Student: The target is desulfoferrodoxin, with this sequence: MAEKLEVYKCELCGNIVEVLHGGAGELVCCGKPMNLLNENTVDAAKEKHVPVIEKTNDGIIVKVGSVAHPMEEKHFIQWIELIANGKAYRQHLSPGDKPEACFPLITGPLKVREYCNLHGLWSSEG

The starting design is an 89-residue minibinder: SRRRERKFRRYLREFMADLRAAETAERRIDILVDIYHFVGQYPVELYSEETKAELRRNLREARRVIRRLVREEGEAAAAVFRRNGVDVR

In silico complex, binder last:
């Protein structure tokens, strides 16, 4: 059963979807159930994947990670997401970009996520 | 699809070129871990016999490098490979 904000990926074609509203059904792509991406579960360098939140006077900067992640066509951070106060902001990234994103200043608890095309979904809170 | 298979072959060749160009044991270890994780992202069992054969050749080369690294760098290198799901045999 899918739940809001869950991210699913098709292992055959690579389609990725994020759930806006959870229903009772199963998500299927290419004739097979899609795989739920669990956050922070891949055994890979945490210092390059766990997003770091920096609050400034003008906004919020999210960096991936405390050590900058590669941004190459075969290995890069595809997006960074900020979730707070009933809103979701998403910055899509391309190879060659810096592995970071800027968001409006938002008070209250923050959750951020990023997706690495080799190492999956990673998150932190602030 | 055929487009995704072509991307797989192109990126595999790029990874192998990076491995061959690497100048430190640390860099070689990083690239080898990335190669195994990269291959795991694709449904290679569904690809052509030509693609599978190319992958097998490249993985044989990669395993030779892994064994040399473990021999030369010791159990510290082997531990990195094992915790990242890479067979060090």
């Amino acid at each position: 059963m899918a739940e809001k904000l869950e991210v699913y990926k098709c292992e055959l074609c690579g389609n990725i979807v994020e759930v806006l509203h959870g229903g009772a059904g199963e998500l299927v792509c290419c004739g097979k159930p899609m795989n739920l991406l669990n956050e922070n579960t891949v055994d890979a360098a945490k210092e390059k994947h766990v997003p770091v939140i920096e609050k400034t006077n003008d906004g919020i900067i999210v960096k991936v990670g405390s050590v900058a992640h590669p941004m190459e066509e075969k290995h890069f951070i595809q997006w960074i997401e900020l979730i707070a106060n009933g809103k979701a902001y998403r910055q899509h990234l391309s190879p060659g970009d810096k592995p970071e994103a800027c968001f409006p200043l938002i008070t209250g608890p923050l959750k951020v996520r990023e997706y690495c095309n080799l190492h999956g979904l990673w998150s932190s809170e602030g | 699809s055929r487009r995704r298979e072509r991307k797989f072959r192109r990126y595999l060749r790029e990874f192998m070129a990076d491995l061959r160009a690497a100048e430190t044991a640390e860099r070689r270890i990083d690239i080898l871990v990335d190669i195994y994780h990269f291959v795991g992202q694709y449904p290679v069992e569904l690809y052509s016999e030509e693609t599978k054969a190319e992958l097998r050749r490249n993985l044989r080369e990669a395993r030779r490098v892994i064994r040399r690294l473990v021999r030369e760098e010791g159990e510290a290198a082997a531990a990195v490979f094992r915790r990242n799901g890479v067979d060090v045999r």

How does it sit on the target?

Tutor: All structures and binding outcomes here are computed, not measured. From the binder's first helix, Arg4 reaches target Leu12 and Cys13, while Arg10, Tyr11, Glu14, Phe15 and Asp18 gather around the target loop bearing Glu73 and Lys74. From the second helix, His37, Phe38 and Gln41 meet target His119, Leu118 and Lys9. Binder Pro43, in a loop, rests on target Leu12.

Student: Taking that as the template, what does mutating the binder to Phe15Thr + Asp34Leu do?

Tutor: Phe15 lies against target Lys74, and Asp34, in the second helix, grazes target His75, Leu118 and His119. Predicted binding is far weaker. No reliable pose emerges, so the lost ring, the lost carboxylate or both could be responsible.

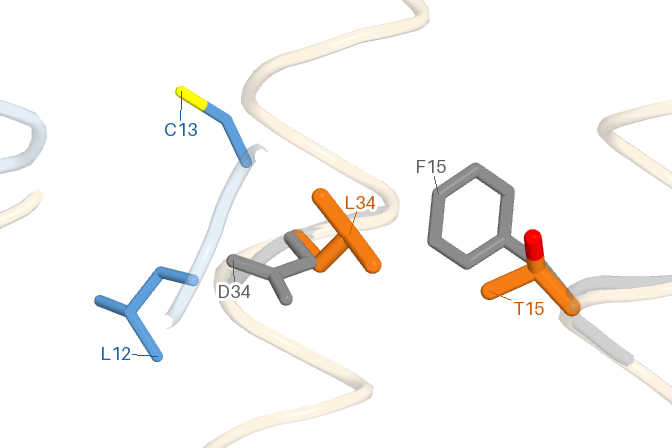
Phe15Thr + Asp34Leu near target Leu12 and Cys13, with the template overlaid on the variant's pose, old side chains gray, new ones orange and target residues blue. These views use one predicted model apiece and draw its polar contacts as dashes; the text counts only contacts that most of the models share.

Student: What about Phe15Tyr + His37Glu + Val80Phe?

Tutor: Phe15 touches target Lys74, His37 hydrogen-bonds to target His119, and Val80, in the fourth helix, has no consistent partner. Predicted binding is about the same, so the template stays. Tyr15 keeps the lysine contact, suggesting a similar ring fits there. Glu37 leans on target Leu118, binder Asp34 takes over bonding to target His119, and Phe80 skims target Asp43.

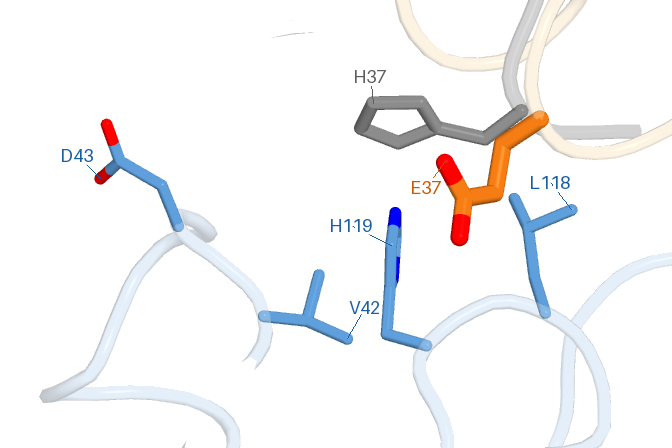
His37Glu beside target Val42, Asp43, Leu118 and His119.

Student: And Arg4Ser + Asp18Trp?

Tutor: Arg4 hydrogen-bonds to the backbone of target Leu12, and Asp18 forms a salt bridge with target Lys74. This variant is far less likely to bind, by the model. Its placement is uncertain, perhaps because two polar anchors disappear together.

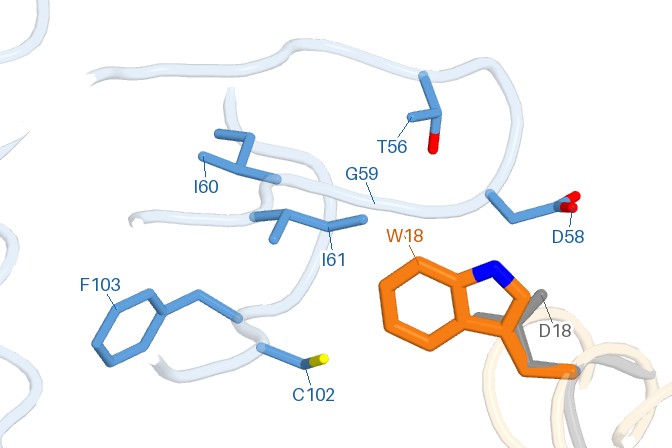
Asp18Trp near target Ile60, Ile61 and Phe103, with the template overlaid on the variant's pose.

Student: How does Tyr11Asp + Arg83Asn fare?

Tutor: Tyr11 covers target Glu73 and Lys74, while Arg83, in the fourth helix, just brushes target Asp43. Predicted binding hardly changes, and neither mutation is kept. Asp11 still touches the lysine, and Asn83 remains marginal. Binder Arg27 gains a salt bridge to target Glu72, which may help offset the lost ring.

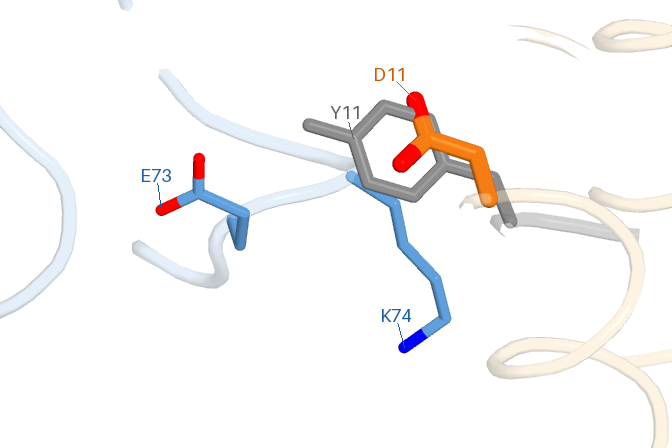
Tyr11Asp beside target Glu73 and Lys74.

Student: What about Phe15Thr + Arg83Asn?

Tutor: Phe15 rests on target Lys74, with Arg83 at the edge of target Asp43. The pair is predicted to diminish binding sharply, leaving no dependable pose. Since Arg83Asn is tolerated in the previous variant, suspicion falls on Phe15Thr. Threonine is short and suits helices poorly, so it probably cannot stand in for the ring.

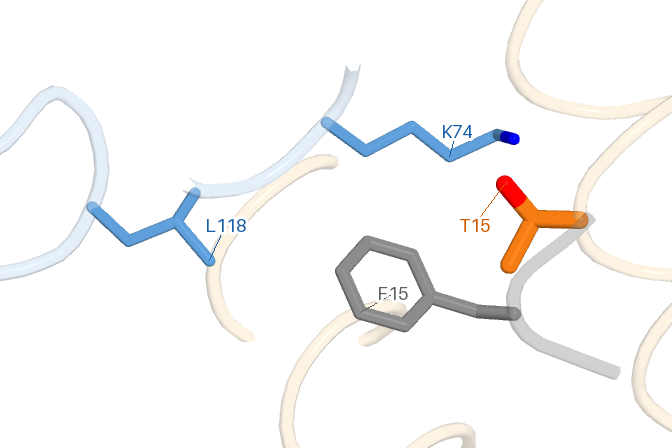
Phe15Thr beside target Lys74 and Leu118.

Student: And Arg4Ala + Pro43His?

Tutor: Both original residues contact target Leu12, and Arg4 also lies on target Cys13. Predicted binding is much weaker, and the binder cannot be placed with confidence. Alanine's side chain cannot hydrogen-bond, a plausible cause, though replacing the rigid proline could also unsettle the binder's loop.

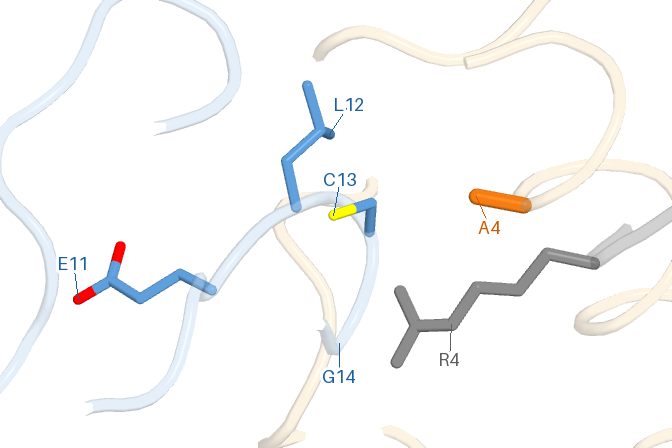
Arg4Ala beside target Glu11, Leu12, Cys13 and Gly14.

Student: What happens with Tyr11Phe + Phe38Leu?

Tutor: Tyr11 sits against target Glu73 and Lys74, and Phe38 against target Leu118. By the model, this variant is more likely to bind, and it becomes the template. Both replacements keep those partners, and binder Phe15 now also reaches target Leu118. The smaller Leu38 may allow closer nonpolar packing, but neither mutation is tested alone.

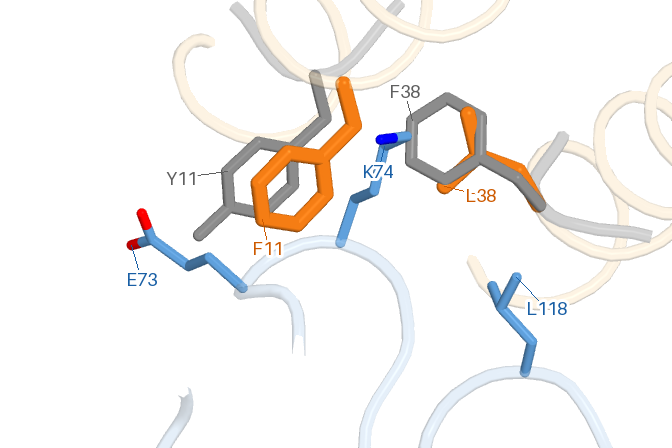
Tyr11Phe + Phe38Leu beside target Glu73, Lys74 and Leu118.

Student: What does Gly40Leu do?

Tutor: Gly40, in the second helix, makes no lasting contact with the target. Predicted binding stays level, and glycine is retained. Leucine finds no partner either, which probably explains the indifference.

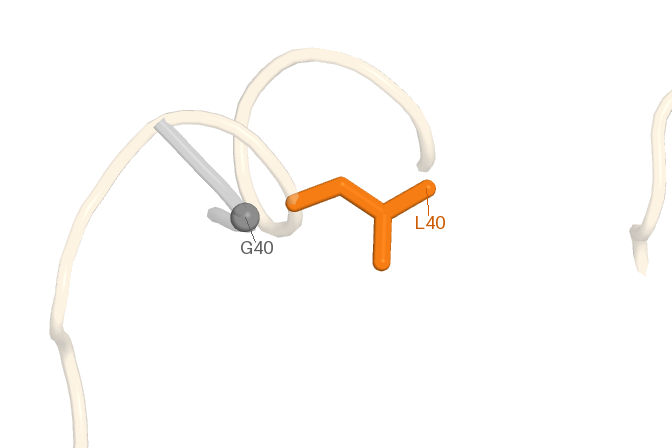
Gly40Leu, with no target residue close enough to draw.

Student: And Phe15Trp + Asp34Tyr?

Tutor: In this template both original residues touch target Leu118, and Phe15 also meets target Lys74. The variant is much less likely to bind, by the model, and has no trustworthy pose. Two larger side chains might crowd the same patch, though there are no contacts to confirm it.

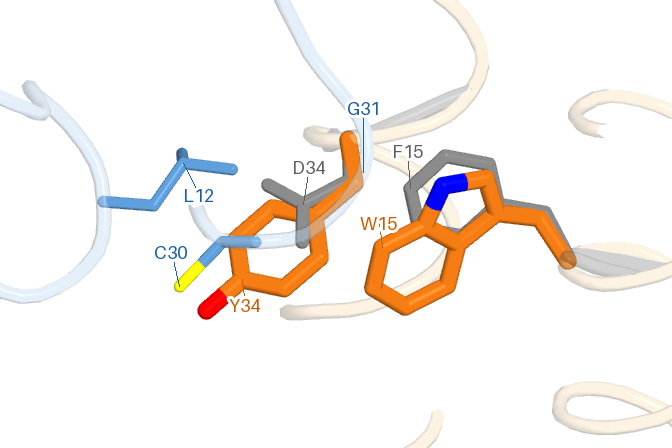
Phe15Trp + Asp34Tyr near target Leu12, Cys30 and Gly31, with the template overlaid on the variant's pose.

Student: How about Lys7Arg + Asp18Glu + His37Ala?

Tutor: Lys7, in the first helix, has no regular target partner, Asp18 pairs with target Lys74, and His37 bonds to target His119. Together the mutations are predicted to boost binding, and all three enter the template. Arg7 stays clear of the target, while Glu18 keeps the salt bridge and remains near the like charge of target Glu72. Ala37 gives up the hydrogen bond and nestles against target Leu118. A small, helix-friendly residue may seat better there, but the credit cannot be divided.

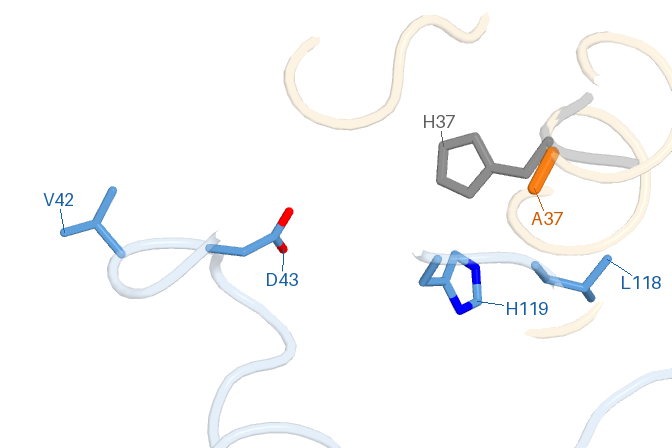
His37Ala beside target Val42, Asp43, Leu118 and His119.

Student: What about Asn58His?

Tutor: Asn58 lies in the third helix, without a steady partner on the target. Predicted binding is slightly stronger, so the mutation is carried forward. His58 has no such partner either, and the contacts don't explain the gain.

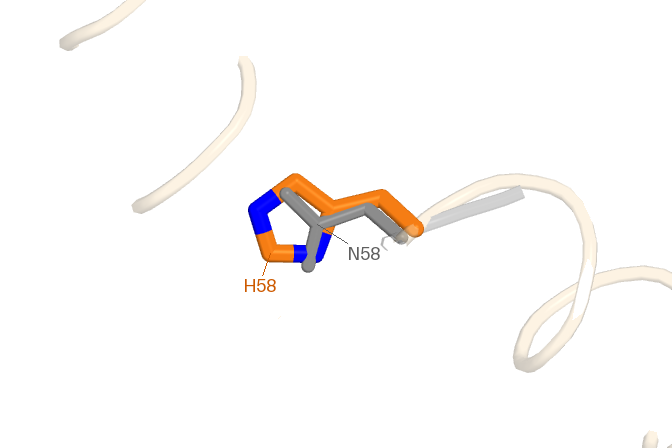
Asn58His, with no target residue within drawing range.

Student: And Phe11Trp + Leu46Ile?

Tutor: Phe11 spans target Glu73 and Lys74, and Leu46, in a loop, only grazes target Leu12. The variant is about as likely to bind, by the model, so the template stands. Both sets of contacts persist, while binder Glu45 comes near the like-charged target Glu11. Binder position 11 appears to accept quite different side chains.

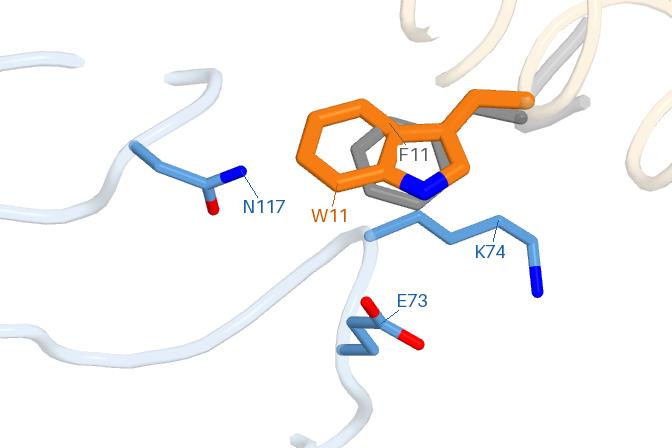
Phe11Trp beside target Glu73, Lys74 and Asn117.

Student: What does Arg4Tyr + Asp34Glu do?

Tutor: By now Arg4 hydrogen-bonds to the backbones of target Leu12 and Cys13, while Asp34 bonds to target His75 and His119 and touches target Leu118. The mutations are predicted to diminish binding greatly. Tyr4 lies on target Cys13 and Gly14 without those backbone bonds, and Glu34 holds only target His75. Binder Ala37 also shifts from target Leu118 to His119. The binder seems to slip, and new contacts, such as its Ser1 bonding to target Leu12, apparently fail to compensate.

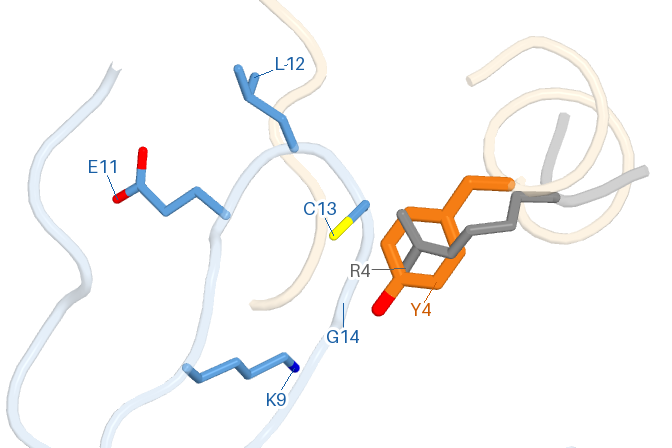
Arg4Tyr beside target Lys9, Leu12, Cys13 and Gly14.

Student: And Arg4Tyr + Phe15Trp + Glu18His?

Tutor: Arg4 holds that same target backbone, Phe15 touches target Lys74 and Leu118, and Glu18 pairs with the lysine. Predicted binding is far weaker, with no credible pose. Disturbing three contact points along one helix is probably too much, though their separate effects are unknown.

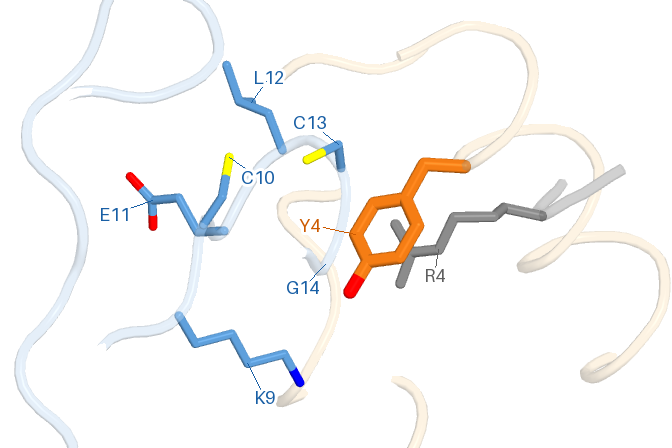
Arg4Tyr beside the target stretch from Lys9 to Gly14.

Student: How does Arg4Asn + Pro43Asn + Asn84Gly fare?

Tutor: Arg4 bonds to target Leu12 and Cys13, Pro43 rests on that leucine, and Asn84, in the fourth helix, bonds to the backbone of target Ala44. This variant is less likely to bind, by the model, and is not kept. Asn4 scarcely reaches target Cys13, Asn43 preserves the leucine contact, and Gly84 merely brushes target Val42. The lost backbone bonds probably outweigh gains such as a salt bridge from binder Glu14 to target Lys74.

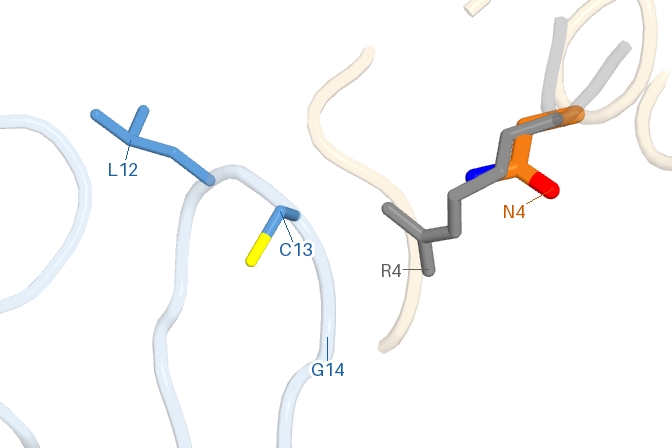
Arg4Asn beside target Leu12, Cys13 and Gly14.

Student: Which design comes out best overall?

Tutor: The one carrying Lys7Arg + Tyr11Phe + Asp18Glu + His37Ala + Phe38Leu + Asn58His: SRRRERRFRRFLREFMAELRAAETAERRIDILVDIYALVGQYPVELYSEETKAELRRHLREARRVIRRLVREEGEAAAAVFRRNGVDVR

Its predicted binding is far stronger than the starting design's, although confidence in the modelled interface is only moderate.

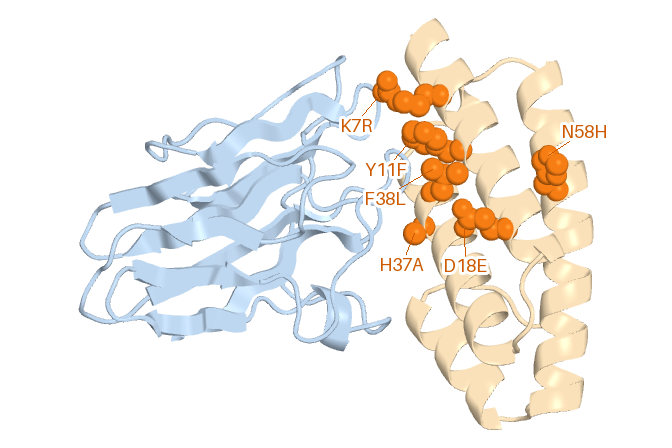
The final complex, with the target pale blue, the binder pale orange and side chains that differ from the start as orange spheres.

Student: So what does this target want from a binder?

Tutor: The predictions favor a compact nonpolar cluster around target Leu118, made of binder Phe15, Ala37 and Leu38. Hydrogen bonds border it, from binder Asp34 to target His75 and His119, and from binder Gln41 to target Lys9 and the backbone of target Leu118. Opposite charges suit the neighboring loop, with binder Arg10 facing target Glu73 and binder Glu18 facing target Lys74. Binder Arg4 supplies a long hydrogen-bond donor for the backbone of target Leu12 and Cys13, while binder Arg83 and Asn84 hold target Asp43 and Ala44.

Binder positions 11 and 40 look permissive, and tyrosine appears acceptable at 15. The predictions argue against threonine or tryptophan at 15, anything larger than aspartate at 34, and replacing Arg4, although each of those warnings rests on variants with several mutations.